A leucine on one helix of the target, an N-acetyltransferase domain-containing protein, offered a hydrophobic knob amid polar neighbors, with an arginine-bearing loop to one side and a lysine-bearing loop to the other. All structures and binding outcomes described here were computed, not measured at the bench.

The target sequence was: MDIQYKKLTVKELDTFIDMRIKQLREEGAQEEINLKPGLRDYYERHMANGTFVSWLAVDGNKIVGTSGISFVEKPPYFACPSGKMGLLSSMFTENEYRRLGIAKKLLANVVNEAKIYGCGTVQITASNMGVLLYTDFGFKKNNNFMQYKL

The starting design, an 86-residue minibinder, was: NKAEEFYDELKELYEAFEEADPDDYEEKFEEFHEKFSEAFDYYDDGEIDDKIEEKEYEKRLLAAALWKQEMAEKVEQNKGDYYYDN

In silico complex, binder last:
Amino acid sequence: MDIQYKKLTVKELDTFIDMRIKQLREEGAQEEINLKPGLRDYYERHMANGTFVSWLAVDGNKIVGTSGISFVEKPPYFACPSGKMGLLSSMFTENEYRRLGIAKKLLANVVNEAKIYGCGTVQITASNMGVLLYTDFGFKKNNNFMQYKL
Amino acid sequence: NKAEEFYDELKELYEAFEEADPDDYEEKFEEFHEKFSEAFDYYDDGEIDDKIEEKEYEKRLLAAALWKQEMAEKVEQNKGDYYYDN
């Protein structure tokens, strides 16, 4: 099996969106809202201005793994003087391709993109399945995260 | 049993960290991290064929991940600053 890694371009975007929705459904999303128009608008705008990057894992002509990172800015603070951060999303690998080191390679690629962009930190809300990967990679839990739902 | 072997090794490294002088925390953490990554790669590279064995391995790896998170927190505290995120 020969897995190739490449950056997402607009050519793969329809498939990428389908895989994003598939991942969200597998994670339990049941809402009937059609996310495709909003996802396409988001990715087109942020890929064009360089604030979203994705690396793909490909087997032949088939995309078998995805990743994504969004770059956002906060007011600078001492731990992150640039105020730049990366938000991971769309970390997904097809069932038949899991436990082949693919997700680790994809994660390394998008974290490198954050370094190039000048981010001081990279964050994700980890699923239970992702905790091992992120802990191995060096992510530290933040027990002070609080959320108020509107 | 492979799950028990790596877990015992990581437990010994964790205990060595807990007993170490704080000046040695980073060195001991890196030793733990190296062994943890070996165990994770074995799991993540599909080396375990038996599903029951795989689940037991995963369970022990998750327990060791908790140790790694605790150690990382202590390393950061020893270096000084707790960073408040906006």
């Amino acid at each position: 099996m020969d897995i190739q890694y490449k950056k997402l371009t607009v050519k793969e975007l329809d498939t990428f969106i389908d895989m994003r929705i598939k991942q969200l459904r597998e994670e339990g999303a049941q809402e009937e809202i059609n996310l495709k128009p909003g996802l396409r608008d988001y990715y087109e705008r942020h890929m064009a201005n360089g604030t979203f990057v994705s690396w793909l894992a490909v087997d032949g002509n088939k995309i078998v793994g995805t990743s994504g990172i969004s770059f956002v800015e906060k007011p600078p603070y001492f731990a992150c003087p640039s105020g730049k951060m990366g938000l991971l999303s769309s970390m997904f690998t097809e069932n038949e391709y899991r436990r082949l080191g693919i997700a680790k390679k994809l994660l390394a690629n998008v974290v490198n993109e954050a370094k190039i962009y000048g981010c001081g930190t990279v964050q994700i809300t980890a699923s239970n399945m992702g905790v091992l990967l992120y802990t191995d990679f060096g992510f530290k839990k933040n027990n002070n995260f609080m959320q108020y739902k509107l | 049993n492979k799950a028990e072997e790596f877990y015992d090794e990581l437990k010994e490294l964790y205990e060595a960290f807990e007993e170490a002088d704080p000046d040695d925390y980073e060195e001991k953490f890196e030793e733990f991290h190296e062994k943890f990554s070996e165990a994770f790669d074995y799991y993540d590279d599909g080396e375990i064929d038996d599903k029951i064995e795989e689940k037991e391995y995963e369970k022990r790896l998750l327990a060791a991940a908790l140790w790694k998170q605790e150690m990382a927190e202590k390393v950061e505290q020893n270096k000084g600053d707790y960073y408040y995120d906006n």

The binder's second and third helices met around that leucine, L132, and its tail reached the target's K74 and A79. Each candidate was made from the template, the best design up to that point.

The model indicated that E58F weakened the interface with the target. The glutamate, in the binder's third helix, had only grazed target L132. An aromatic ring might seem a natural partner for leucine, but the variant could not be placed reliably, so its contacts offered no explanation. The starting design remained the template.

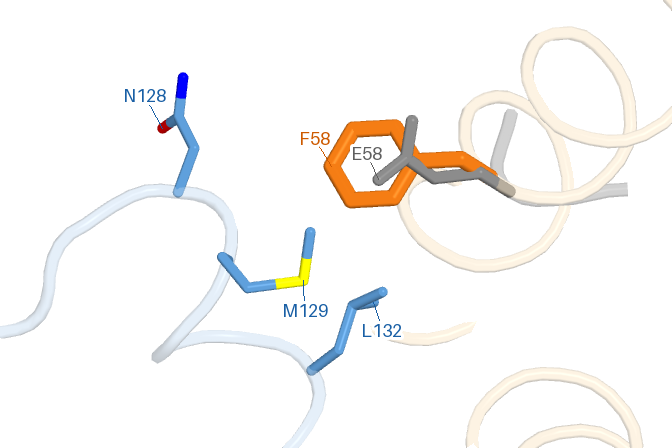
E58F near target N128, M129 and L132, with the old side chain gray, the new one orange and target residues blue. These views use one predicted model apiece and draw its polar contacts as dashes; some don't hold up in repeat predictions, and the text doesn't count them.

Against the template, D41E/A65S was predicted to give a poorer binder. Position 41, in the second helix, kept its salt bridge to target K104 and no longer lay near the like charge of target D136. Position 65, in the third, still rested on target T135. Burying a serine hydroxyl may have been costly, but neither mutation was tested alone. Both were dropped.

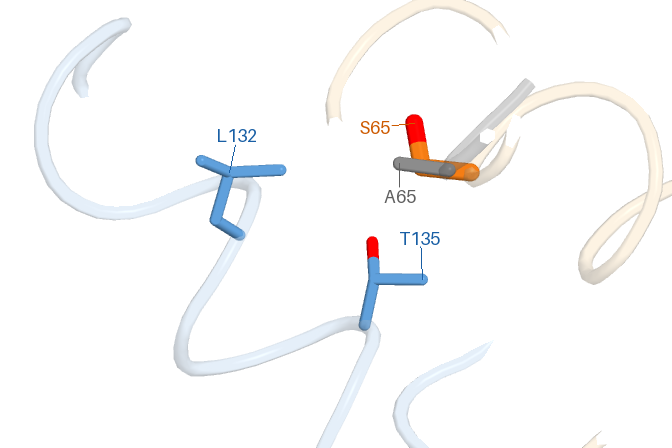
A65S beside target L132 and T135.

Computed binding by the Y83F variant resembled that of the template. In the binder's tail, tyrosine had lain against target A79, whereas phenylalanine only brushed the target's Y77 and A79. The hydroxyl apparently contributed little, and the template was retained.

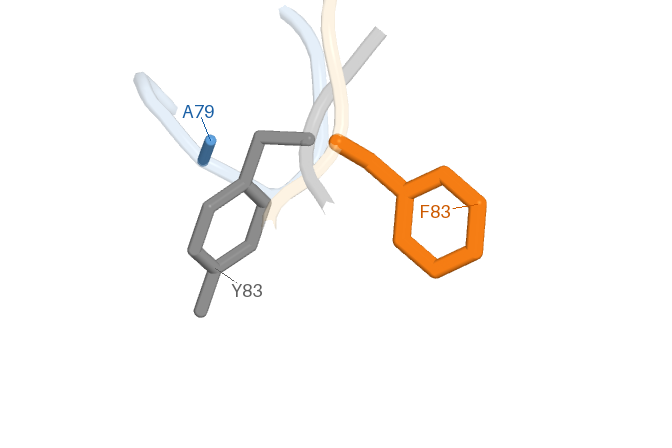
Y83F beside target A79.

In the model, F36Y weakened the interface. This second-helix ring still lay against target T135 and D136, and its new hydroxyl bonded to the backbone of L132. Binder E58 gained contact with target M129, but binder K68 lost its hydrogen bond to the D136 backbone. Accommodating the hydroxyl may have disturbed a better arrangement, and phenylalanine stayed.

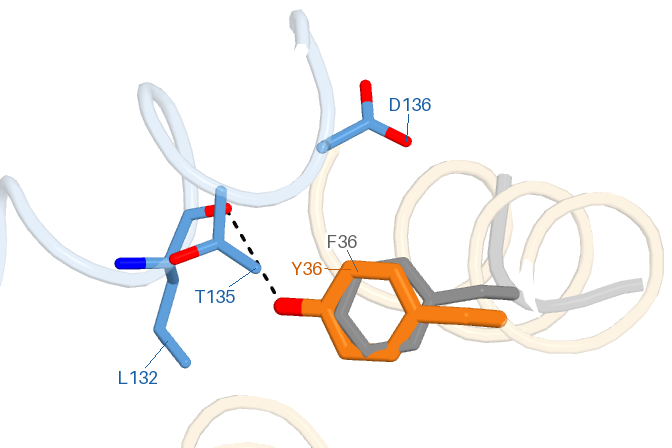
F36Y with target L132, T135 and D136.

Relative to the template, S37R was predicted to make a poorer binder. The second-helix serine had hydrogen-bonded to target D136. Arginine, despite its complementary charge, scarcely met that aspartate, and was perhaps too long to engage so close a partner. New contact between binder Q69 and target K140 did not compensate, and the candidate was discarded.

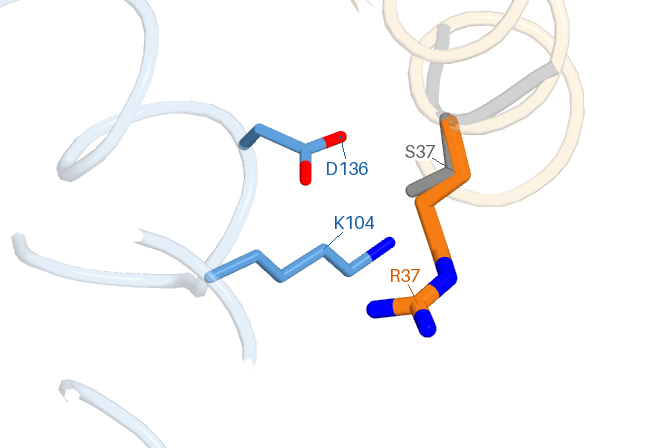
S37R near target K104 and D136.

Modelled binding by the K51E variant was much like the template's. Neither lysine nor glutamate at this third-helix position made lasting contact with the target, which probably explained the indifference to charge reversal. The mutation was not adopted.

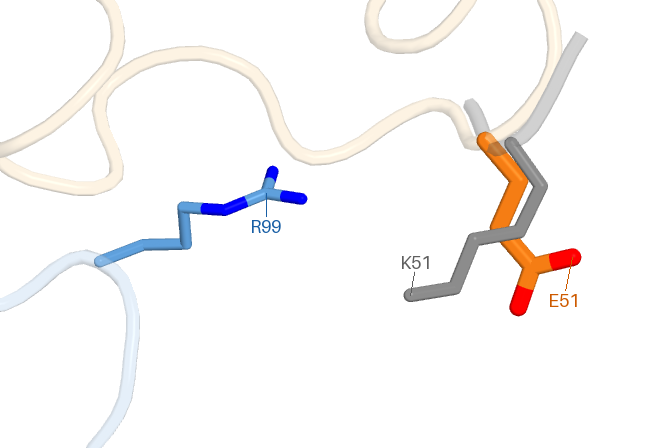
K51E, with target R99 in view.

The model indicated that S37P greatly weakened the interface. No dependable bound arrangement emerged. Proline lacks the hydroxyl that had bonded to target D136, and it cannot donate a helical backbone hydrogen bond, so it may also have distorted the binder's second helix. Serine was retained.

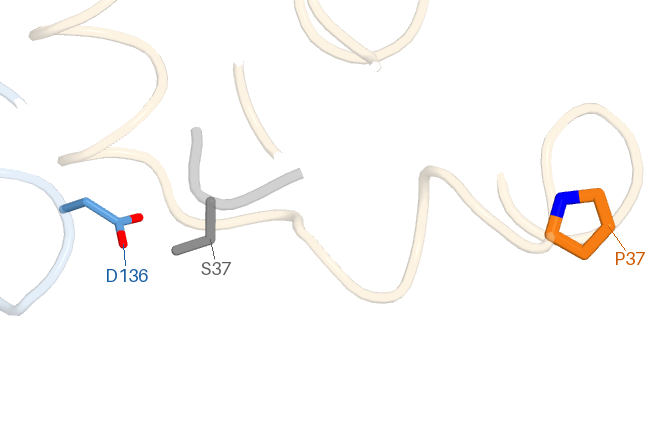
S37P laid onto the earlier design's pose, beside target D136.

Against the template, F40W was predicted to give a far poorer binder. The second-helix phenylalanine had nestled against target L132, L133 and D136, whereas the tryptophan variant found no convincing placement. The likely inference was a space that fitted a phenyl ring but not the larger indole. The candidate was rejected.

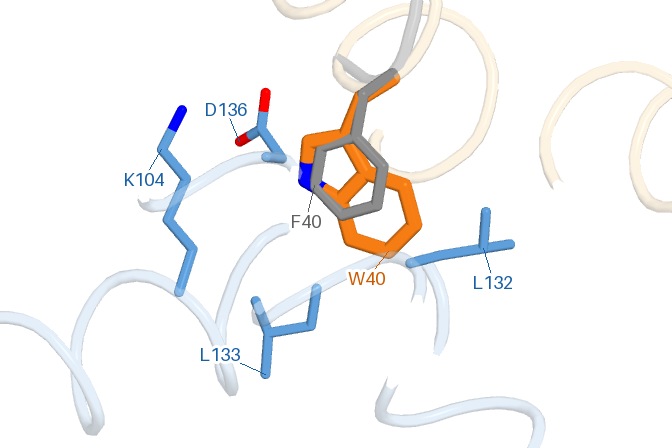
F40W among target K104, L132, L133 and D136.

Predicted binding by the L61Y variant trailed far behind that of the template. From the third helix, L61 had met target L132 in a leucine-to-leucine contact. Tyrosine left the complex without a reliable geometry, plausibly because a rigid ring with a polar tip could not occupy the same hydrophobic space. Leucine stayed.

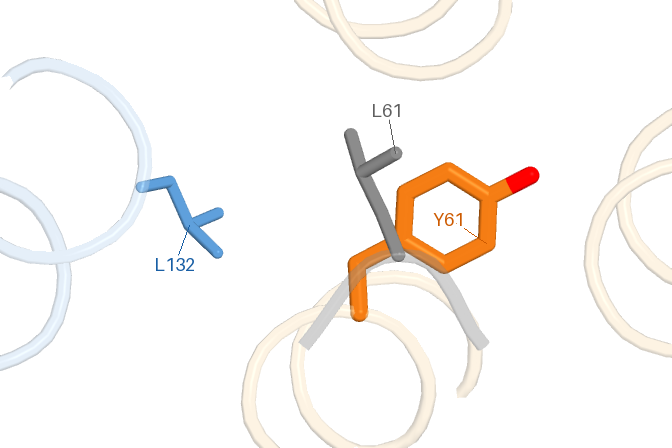
L61Y beside target L132.

According to the model, L66K strengthened the interface. The third-helix leucine had just grazed target K141, and the lysine made no persistent target contact, so the contacts did not explain the gain. A charged side chain may simply have suited an exposed position better. This candidate became the template.

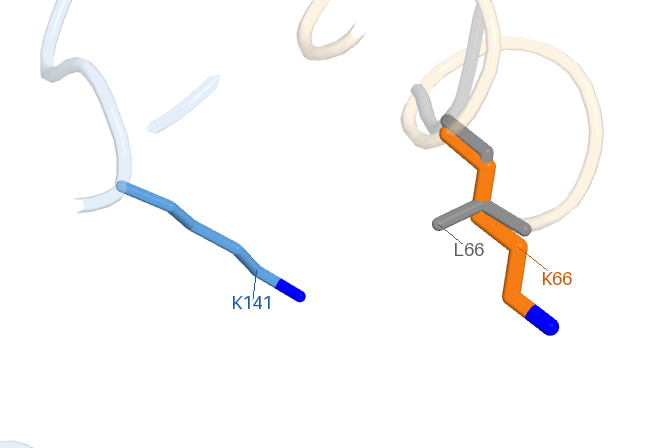
L66K near target K141.

Against the new template, G46A/E58Q was predicted to yield a poorer binder. Alanine in the binder's loop kept the backbone hydrogen bond to target R99 and also pressed against that residue, while glutamine, like the glutamate before it, only skimmed target L132. Binder Y43 exchanged its hydrogen bond to R99 for one involving backbone, and binder Q69 lost its packing against target T135. Either crowding of the arginine or loss of negative charge could have been responsible. Neither mutation was kept.

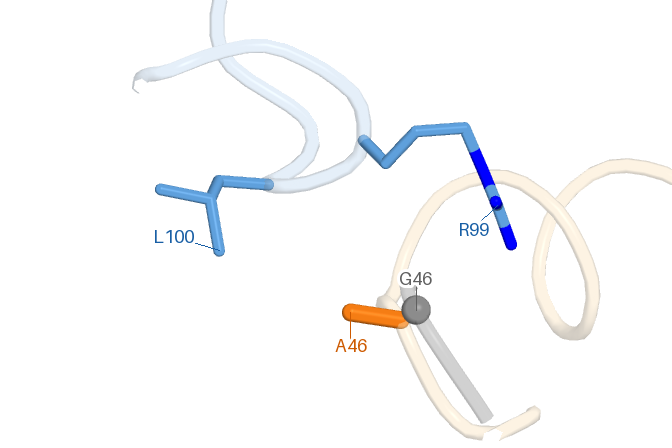
G46A beside target R99 and L100.

Computed binding by the E76S/Y83D variant surpassed that of the template. In that template, third-helix E76 had made only glancing contact with target K140, as had the tail's Y83 with target Y77 and A79. Now serine settled against K140, while the new aspartate and binder E73 both formed salt bridges to it. Better pairing around this lysine was a plausible cause, although the credit could not be divided. Both mutations were carried forward.

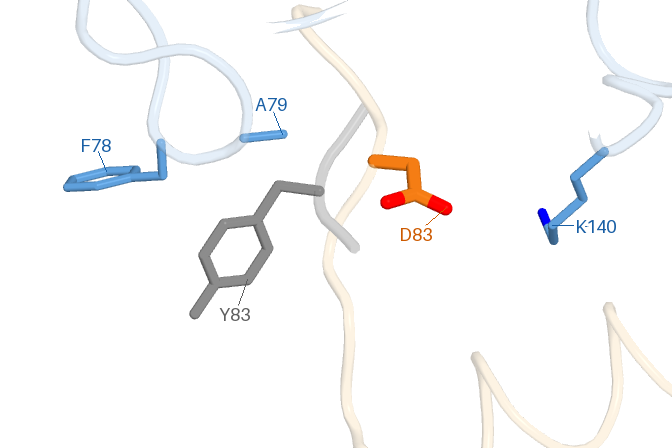
Y83D with target F78, A79 and K140.

In the model, Y43S severely weakened the interface. The second-helix tyrosine had lain against target R99 and L132 and hydrogen-bonded to the arginine. With serine, the binder could not be positioned with any certainty. A hydroxyl on so short a side chain apparently could not make up for the lost bulk, and the template stood.

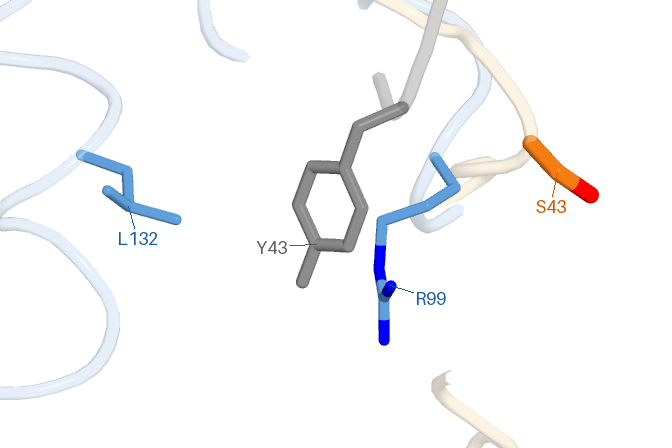
Y43S laid onto the earlier design's pose, near target R99 and L132.

Compared with the template, D45L was predicted to make a better binder. At the end of the second helix, aspartate had lightly touched target R99 and G101; leucine did the same and also brushed L100. A nonpolar side chain may have suited this rim better, though such faint contacts explained little. The mutation joined the template.

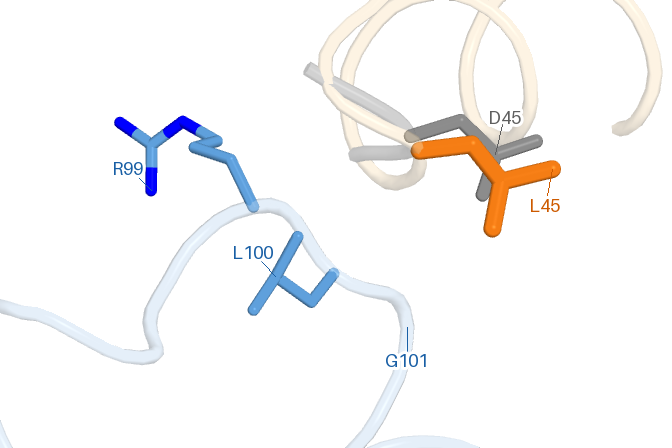
D45L beside target R99, L100 and G101.

Predicted binding by the A72I/D85Q variant fell short of the template's. Third-helix position 72 still rested on target K140, to which binder S76 gained a hydrogen bond. In the tail, glutamine stayed against target Y77 but replaced the aspartate's salt bridge and packing at target K74 with a hydrogen bond. The lost charge pair was a reasonable suspect, though the bulkier isoleucine could not be excluded. Both mutations were dropped.

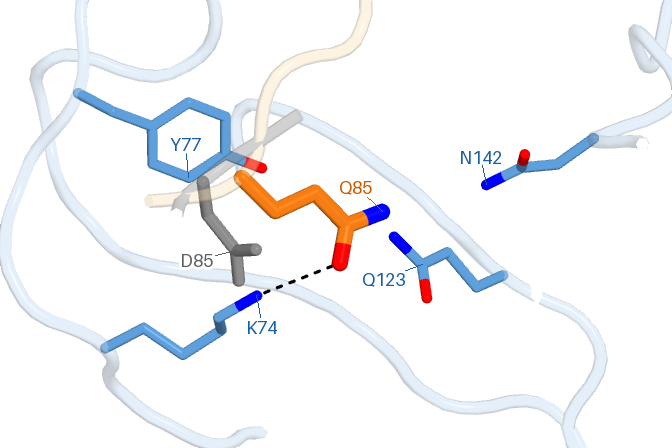
D85Q with target K74, Y77, Q123 and N142.

The model indicated that E18D weakened the interface. Neither residue at this first-helix position steadily touched the target, yet the salt bridges from binder E73 to target K140 and from binder D85 to target K74 disappeared. Aspartate favors helices less than glutamate does, so the effect may have traveled through the fold. Glutamate was retained.

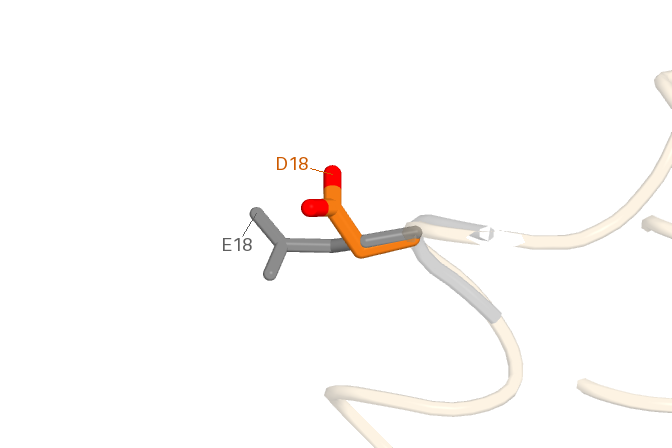
E18D, with no target residue close enough to be drawn.

Against the template, K55E was predicted to leave binding essentially unchanged. This third-helix position had no stable target contact with either charge, so there was presumably little to gain or lose. The template stayed as it was.

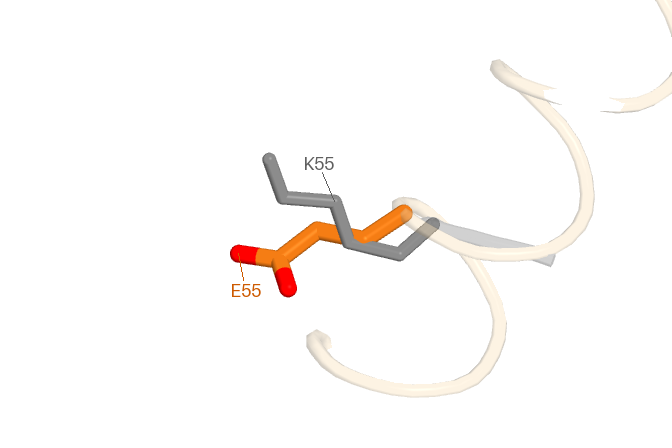
K55E, with no target residue near enough to appear.

Modelled binding by the S37Y variant trailed that of the template. Tyrosine gave up the serine's hydrogen bond to target D136, instead lying against target K104 and bonding to it. At target K140, binder S76 gained a hydrogen bond while binder E73 lost its salt bridge. Together with arginine and proline, this suggested that the position suited a small donor directed at D136. Serine again stayed.

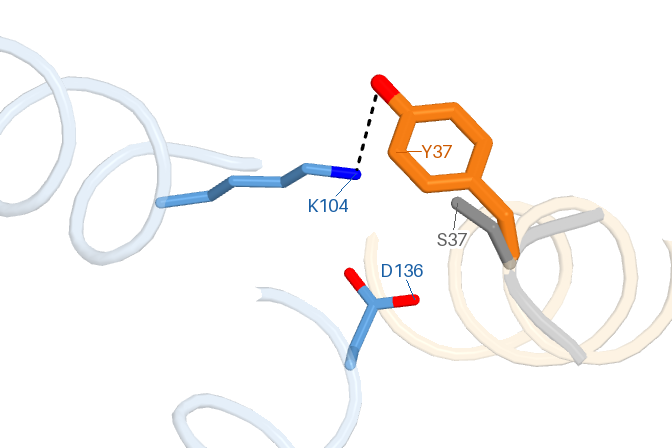
S37Y near target K104 and D136.

According to the model, Y43L left the interface about as strong as before. Leucine still lay against target R99, although the tyrosine's hydrogen bond and its contact with target L132 were gone. Set beside the large loss with serine, this implied that nonpolar bulk against the arginine mattered more than the hydroxyl. The template kept its tyrosine.

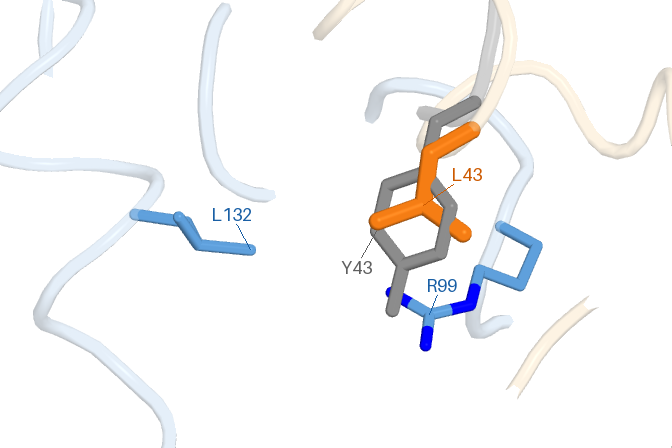
Y43L near target R99 and L132.

The best design overall carried D45L/L66K/E76S/Y83D. It was predicted to bind far better than the starting design, and its interface was modelled with confidence. In this complex binder E58 formed a salt bridge with target R99, while the bridge from binder D83 to target K140 was no longer among the steady contacts.

Its sequence was: NKAEEFYDELKELYEAFEEADPDDYEEKFEEFHEKFSEAFDYYDLGEIDDKIEEKEYEKRLLAAAKWKQEMAEKVSQNKGDYDYDN

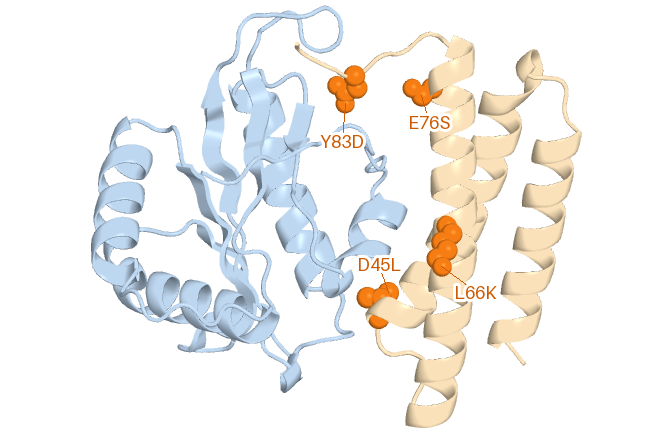
The whole final complex, with the target pale blue, the binder pale orange and side chains that differ from the start as orange spheres.

Taken together, the predictions favored a closely fitted nonpolar surface over the target helix bearing L132, T135 and D136, supplied by binder F36, F40, L61, L62 and A65. Polar groups bordered it: a small hydrogen-bond donor at binder position 37 for target D136, and binder K68 and Q69 for the target backbone. At the target's R99 loop, they favored a substantial hydrophobic side chain at binder position 43, either tyrosine or leucine, accompanied by backbone hydrogen bonds from binder D44 and G46 and by the acidic E54 and E58. The target's lysines were met by carboxylates, with binder D41 at K104, E73 at K140 and D85 at K74.

The predicted gains lay at the margins, with leucine at binder position 45, lysine at 66, and serine at 76 together with aspartate at 83. The changes to avoid were larger side chains at 36, 40 or 61, bulk or proline at 37, and a residue as small as serine at 43. Less certainly, the predictions also favored keeping the acids at 58 and 85, and treating even conservative mutations in the supporting first helix with caution.